Mutations in an antibody Fv designed against a leucine-rich repeat protein

The target is a disease resistance R13L4/SHOC-2-like LRR domain-containing protein from Eumetazoa.

Target sequence: MSKSLKKIVEESREKNQPEVDMCDRGISNMLDVPGLFTLSHITQLVLSHNKLTTVPANIADLRNIEVLNFFNNQIEELPTQISSLQKLKHLNLGMNRLNTLPRGFGSLPALEVLDLTYNNLNENSLPGNFFYLTTLRALYLSDNDFEILPPDIGKLTKLQIVSNLSKFLENQFTFAMLVGIESSQFEK

Starting Fv, with heavy (HC) and light (LC) chains each numbered sequentially: VH: EVQLVESGGGLVQPGGSLRLSCAASGFTLSDYDIHWVRQAPGKGLEWVASILARGGSTSYADSVKGRFTISADTSKNTAYLQMNSLRAEDTAVYYCARESDGGVGSYSSKFYWGQGTLVTVSS VL: DIQMTQSPSSLSASVGDRVTITCRASQSIFDYLAWYQQKPGKAPKLLIYSASSLQSGVPSRFSGSRSGTDFTLTISSLQPEDFATYYCQQDLSLPLTFGQGTKVEIK

Modelled complex:
Amino acid sequence: MSKSLKKIVEESREKNQPEVDMCDRGISNMLDVPGLFTLSHITQLVLSHNKLTTVPANIADLRNIEVLNFFNNQIEELPTQISSLQKLKHLNLGMNRLNTLPRGFGSLPALEVLDLTYNNLNENSLPGNFFYLTTLRALYLSDNDFEILPPDIGKLTKLQIVSNLSKFLENQFTFAMLVGIESSQFEK
Amino acid sequence: EVQLVESGGGLVQPGGSLRLSCAASGFTLSDYDIHWVRQAPGKGLEWVASILARGGSTSYADSVKGRFTISADTSKNTAYLQMNSLRAEDTAVYYCARESDGGVGSYSSKFYWGQGTLVTVSS
Amino acid sequence: DIQMTQSPSSLSASVGDRVTITCRASQSIFDYLAWYQQKPGKAPKLLIYSASSLQSGVPSRFSGSRSGTDFTLTISSLQPEDFATYYCQQDLSLPLTFGQGTKVEIK
């Protein structure tokens, strides 16, 4: 934590380090981190506990990224370009200010874990193609504004973990998964 | 320096109550998920309870559900485990732990542990 | 719930030996696995996080690897201070679950 952000970027470039940790650095704008988006080799970027309000479209330049951690920021929206990240498997957006996800979010081809805990999402906040995230195995939705779950969540048949739901929402999830399994069988 | 210091352990009779404290320093406790994990003498580690960041959802192991309550006091930077209706099988060292980079489901599975406090439940 | 099955439960080894401990998850946990060392009367000490990443200050003789749901902790050349009990832990979901432990004893 004592190294400058510039030094962290330079070391990653020089040593081809795949993991970059910039946790708790008071970062309010990713574009103020010199050379961050030139690190096309990195697979993991941690920006937890910062002051981000947005994520720039330049996020798409991190073509090899597998893990993005934005936990505990002030992010209000994501760029549509996030869906171009072909290798993204783990996305943590917990403790932010999201009230929607961008159009085309469901186009993420490899997403396995999505943490949306402690945002301002409700049943209308998910884009129409959200339920195309068929690789998704874990979804964290607690501490949002859901009163019901969209029934199409049952189309995410690989989901094994949906944590921190109210008892009512847990029952709706169980029912939606049963309906989704039956629908998938008929559509074959 | 990140530190977690547990206190409040001791000897208690079956059916009794005890409140454990986890005092945090070097970080703001409410920004992180906090866990209680226990270890009976000569046994392995067992998760007991969690409270999510900023006073979010709480979760409990089936063995303690209805008897234990996890909470946090942000003004004192301290988490608590209220233990009621104690049983002999609750005898253990109780550890407080903090998640490093985010809640459960964070890719970086780094925990910072306290040193533990011993709870002995016997007549 | 995700069960972590750790083996062996104990082993005896000599200083300089290569030691391998395995942990199997009952379902995919990706790389959400940590390895801990624990000595009597002490809190667990983190060795490996994210299945294969070495914690700062931990000697390079410790390494972790993953193949599917099978995870391995390796000590390449056992040292006298490595005689301890080792645990794996998943952090993908609640309840957090641990392996049963592997006690490494001097031969």

Every structure and binding outcome described here comes from computation rather than experiment.

1. Mutating HC Ser108 to Gly improves predicted binding over the starting design. The serine, in CDR-H3, only grazes target Gln44, and the glycine makes no lasting contact. The gains appear nearby: HC Asp101 hydrogen-bonds to target Ser48, HC Ser106 hydrogen-bonds to target Asn92, and LC Tyr32 packs against target Val113. Glycine allows backbone angles that other residues resist, so it may let the loop settle more closely onto the target. This design becomes the template, the running best on which further mutations are made.

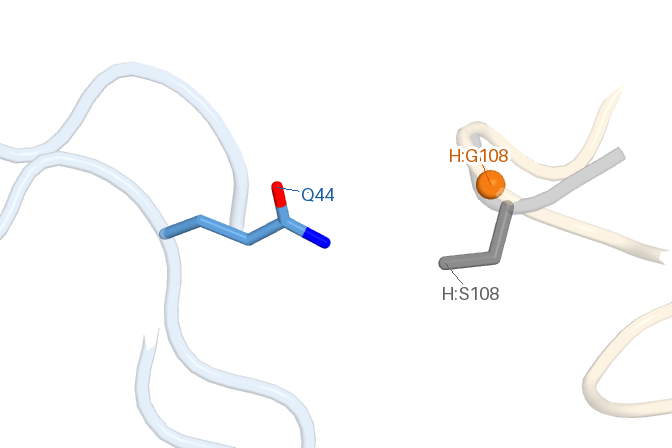
HC Ser108 to Gly beside target Gln44, with the old side chain in gray, the new in orange and target residues in blue. Here and below, any dashes link polar atoms that lie close in one sampled model; a bond that most other predictions lack is treated as absent in the text.

2. Once HC Ala53 to Phe and HC Gly102 to Thr are in the sequence, predicted affinity is far lower. In the template, Ala53 of CDR-H2 rests against target Met95, while Gly102 of CDR-H3 brushes target Phe71, Asn92 and Asp115. The double mutant cannot be placed on the target with confidence. Both mutations add bulk where a small residue lies near the surface, so crowding is plausible, but neither can be singled out. The template is kept.

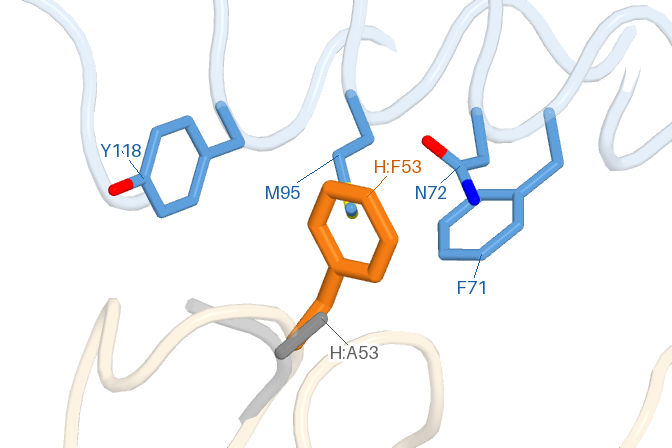
HC Ala53 to Phe, with the variant laid onto the template's pose, near target Phe71, Asn72, Met95 and Tyr118.

3. When HC Asp31 to Pro and LC Tyr32 to Phe are introduced together, modelled affinity falls steeply. Asp31, in CDR-H1, lies loosely against target His49, Phe71, Asn72 and Met95. LC Tyr32, in CDR-L1, hydrogen-bonds to target His90 and packs against both that residue and Val113. Phenylalanine keeps the ring but lacks the hydroxyl, and proline removes a charge while restricting the backbone. Either could account for the lack of a reliable bound model, and both are discarded.

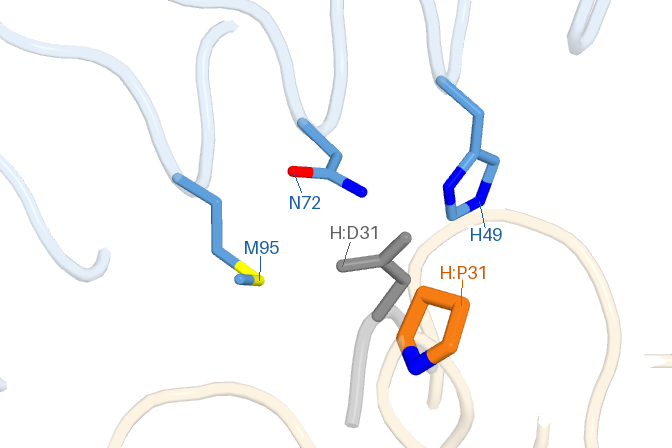
HC Asp31 to Pro near target His49, Asn72 and Met95.

4. The variant HC Asp31 to Gln, assessed against the target, shows a large loss in predicted affinity. Again no convincing complex emerges, this time from a single mutation. The aspartate's faint contacts in the template do not explain so large an effect. Glutamine is longer and uncharged, which suggests that the short carboxylate suits this site or helps shape its loop. Asp31 stays.

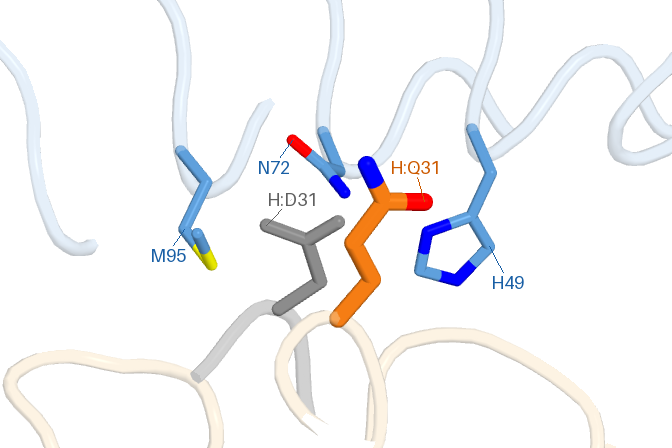
HC Asp31 to Gln near target His49, Asn72 and Met95.

5. Within the binder, changing HC Ser57 to Arg sharply decreases computed affinity. This CDR-H2 serine hydrogen-bonds to target Asp143 through both side chain and backbone. Arginine might seem a natural partner for an aspartate, yet the mutant has no dependable binding mode. A serine close enough to make these bonds probably leaves too little room for so long a replacement. The template is unchanged.

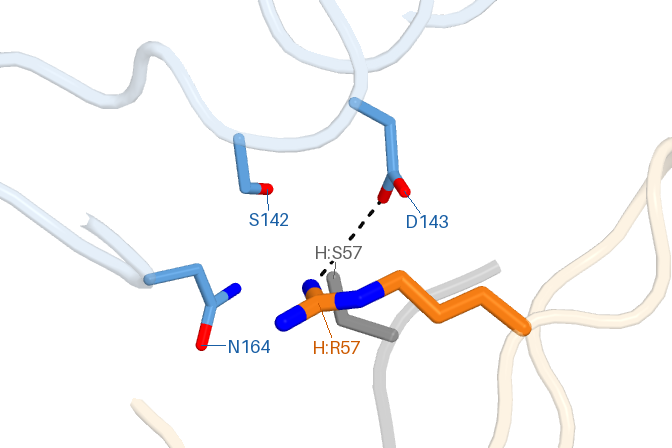
HC Ser57 to Arg near target Ser142, Asp143 and Asn164.

6. Combining HC Asp33 to Ser with LC Ser28 to Asp greatly improves predicted binding. LC Ser28, in CDR-L1, scarcely reaches target Arg137 and Gln160, whereas the aspartate forms a salt bridge with Arg137. HC position 33, in CDR-H1, has no steady target contact before or after. Other HC contacts rearrange: Asp31 packs against target Asn72 and Leu52 against target Met95 and Tyr118, while Ala53 leaves Met95 and the backbone bonds from Arg54 to target Tyr118 and from Ser57 to target Asp143 disappear. The salt bridge is the most visible explanation, but removing the HC charge may also help, and neither mutation is tested alone. Both enter the template.

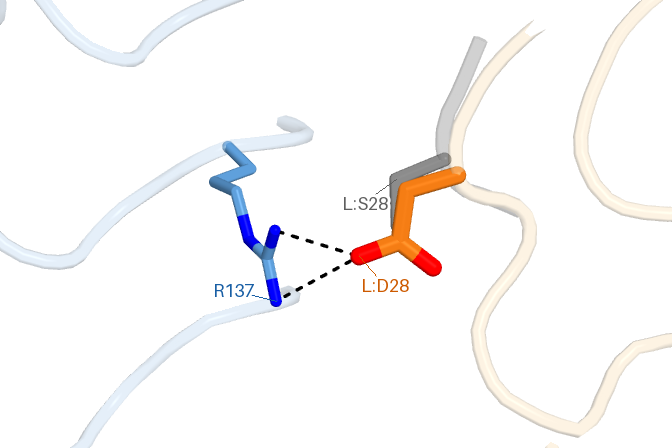
LC Ser28 to Asp beside target Arg137.

7. With HC Gly103 to Ser in place, affinity is expected to be about the same. The CDR-H3 glycine just touches target Phe71, and the serine adds a hydrogen bond to target Asp115. Such a bond may merely repay the cost of displacing water from the polar groups and restricting the loop. The template retains glycine.

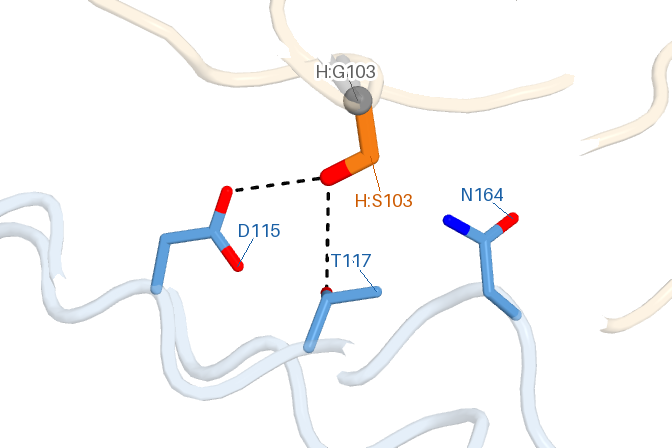
HC Gly103 to Ser near target Asp115, Thr117 and Asn164.

8. When HC Gly102 to Ala is put into the binder, predicted affinity roughly holds. The added methyl turns a glancing contact with target Phe71 into packing, but HC Ser59 loses its hydrogen bond to target Asn164, and the effects may cancel. Position 102 thus appears to have room for a methyl group, although this does not settle whether threonine harmed design 2. The mutation is not carried forward.

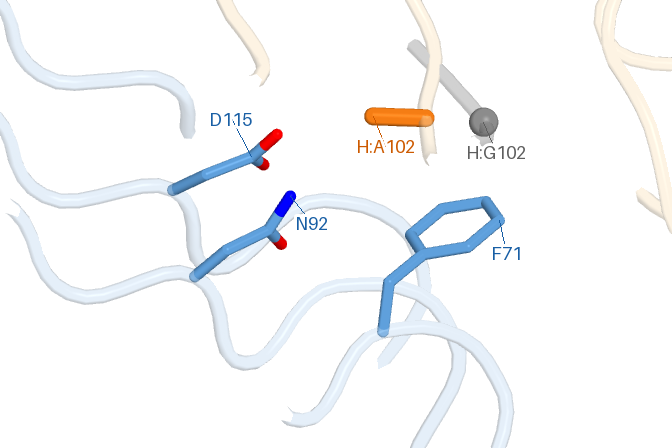
HC Gly102 to Ala near target Phe71, Asn92 and Asp115.

9. For the variant LC Leu92 to Trp, the prediction is a large loss in affinity. The CDR-L3 leucine packs against target Ile161 and makes a backbone hydrogen bond to target Tyr140. Tryptophan spreads over target Val113, Arg137, Ala138 and Ile161 and hydrogen-bonds to Gln160, but the bond to Tyr140 is gone and the Fv shifts. LC Ser53 gains a hydrogen bond to target Glu19, while HC Leu52 loses target Met95 and Tyr118 and HC Ser59 loses target Asn164. The bulky indole seems to win local contact by pulling CDR-H2 out of position. Leucine is retained.

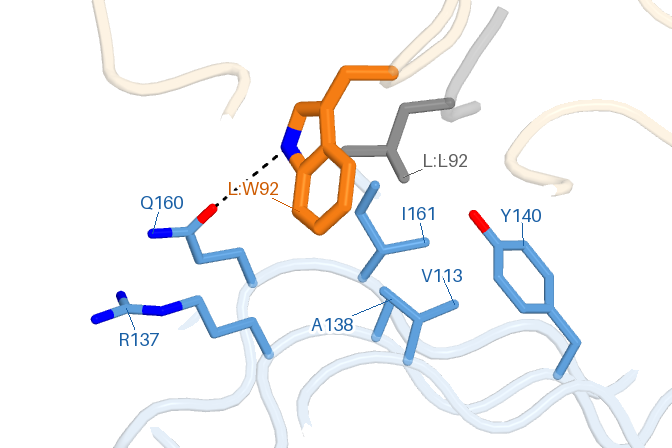
LC Leu92 to Trp among target Val113, Arg137, Ala138, Tyr140, Gln160 and Ile161.

10. Together, the changes HC Gly105 to Arg and LC Ser53 to Arg greatly decrease modelled affinity. The original residues only skim the target, Gly105 of CDR-H3 at Val113 and Tyr140, and Ser53 of CDR-L2 at Glu19. HC Arg105 forms a salt bridge with target Asp115 and packs against Tyr140, and LC Arg53 packs and pairs with target Glu19. However, HC Asp31 loses its packing on target Asn72 and HC Leu52 on target Met95 and Tyr118, although HC Ala53 regains Met95. The new charge pairs apparently fail to compensate for the disturbed HC fit. Their separate effects are unknown, and neither is kept.

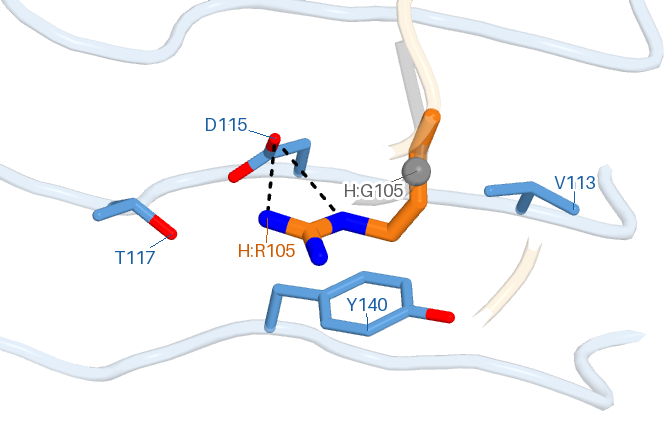
HC Gly105 to Arg near target Val113, Asp115, Thr117 and Tyr140.

11. Mutating LC Ser93 to Asp impairs predicted binding. Both residues pack against target Ile161 from CDR-L3, but the aspartate brings a charge beside a hydrophobic side chain without gaining a salt bridge. Farther away, HC Leu52 loses target Tyr118 and HC Ser59 loses its bond to target Asn164. The contrast with LC Asp28 suggests that an added carboxylate needs a positive partner within reach. Serine remains in the template.

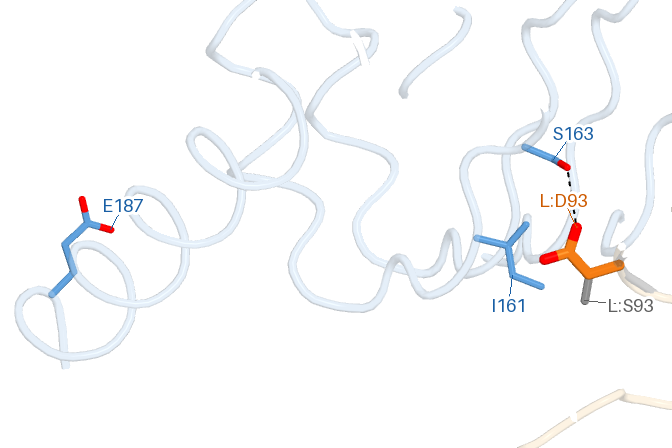
LC Ser93 to Asp near target Ile161, Ser163 and Glu187.

12. Once HC Tyr107 to His is in the sequence, predicted affinity is higher. The CDR-H3 tyrosine packs against target Gln44, Val67 and His90, and the histidine exchanges this packing for a hydrogen bond to Gln44. The smaller ring, with nitrogens able to donate or accept hydrogen bonds, may suit this partly polar strand surface better despite covering less of it. This design becomes the template.

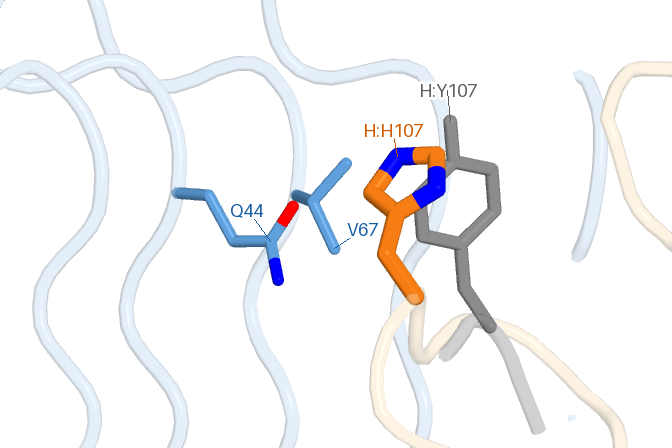
HC Tyr107 to His near target Gln44 and Val67, with the old binder laid onto the new pose.

13. When LC Phe30 to Leu is introduced, computed affinity stays about level. The CDR-L1 phenylalanine lies across target His90, Glu112, Val113 and Arg137. Leucine keeps only Glu112 and Arg137, but HC His107 now packs against target His90, perhaps making up the difference. An aromatic ring therefore seems dispensable here, though with no gain the template keeps it.

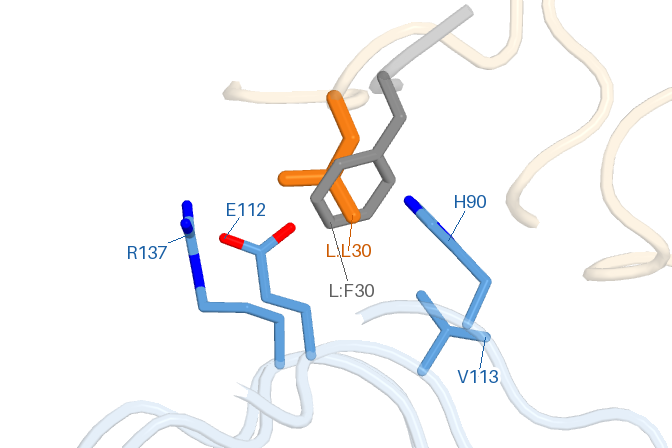
LC Phe30 to Leu among target His90, Glu112, Val113 and Arg137.

14. The variant HC Asp31 to Gly shows a loss in predicted affinity. In the current template, the aspartate both hydrogen-bonds to and packs against target Asn72. Glycine has no side chain to do either and only brushes target His49, Phe71, Asn72 and Met95. Taken with the glutamine result, and more tentatively the proline one, this suggests a preference for aspartate's particular length and chemistry. The mutation is rejected.

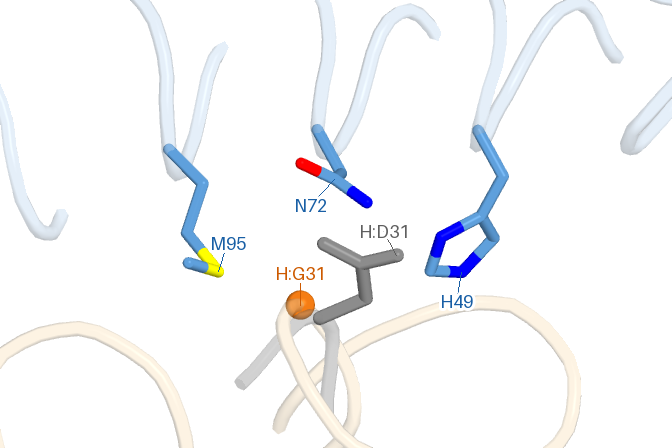
HC Asp31 to Gly near target His49, Asn72 and Met95.

The best design overall is design 12, which carries HC Asp33 to Ser, HC Tyr107 to His, HC Ser108 to Gly and LC Ser28 to Asp. Its interface is modelled with confidence, and it is predicted to bind far better than the starting Fv.

Final sequence: VH: EVQLVESGGGLVQPGGSLRLSCAASGFTLSDYSIHWVRQAPGKGLEWVASILARGGSTSYADSVKGRFTISADTSKNTAYLQMNSLRAEDTAVYYCARESDGGVGSHGSKFYWGQGTLVTVSS VL: DIQMTQSPSSLSASVGDRVTITCRASQDIFDYLAWYQQKPGKAPKLLIYSASSLQSGVPSRFSGSRSGTDFTLTISSLQPEDFATYYCQQDLSLPLTFGQGTKVEIK

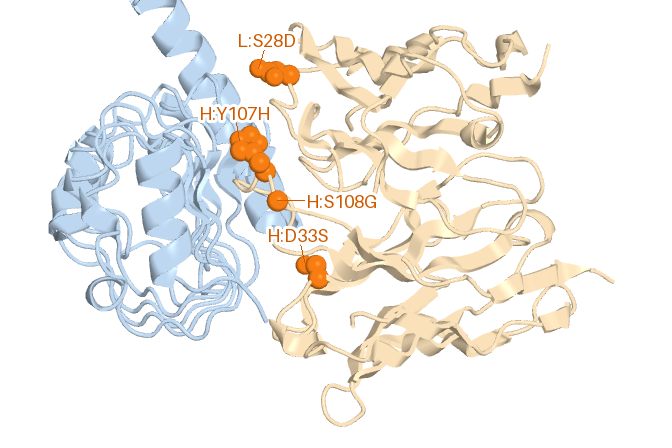
The final complex, with the target in pale blue, the binder in pale orange and the side chains that differ from the start as orange spheres.

Against this target, the predictions favor a compact, polar CDR-H3. HC Asp101 hydrogen-bonds to target Ser48, His49 and Asn69, bonds to Asn92 through its backbone and packs against Phe71. HC Ser100 and Ser106 add bonds to target His49 and Asn69, respectively, and His107 bonds to target Gln44, with glycine preferred to serine at 108. Elsewhere in the HC, the models favor aspartate at 31 for target Asn72 and a small hydroxyl at 57 for target Asp143. They also place Tyr32 on target His49, Leu52 and Arg54 on target Met95 and Tyr118, and Ser59 at target Asn164, though these positions were not varied.

In the LC, the predictions favor an acidic residue at 28 facing target Arg137, a benefit seen only together with HC Ser33. Position 30 accepts either phenylalanine or leucine, Tyr32 engages target His90, and Gln27 bonds to target Gln160. Leucine at 92 and an uncharged serine at 93 suit target Ile161. The changes to avoid are tryptophan at LC 92, aspartate at LC 93, arginine at HC 57, the paired arginines at HC 105 and LC 53, the paired enlargement of HC 53 and 102, and replacement of HC Asp31. Extra local contacts bring no predicted benefit in these designs when they come at the expense of CDR-H2's hold on target Met95 and Tyr118.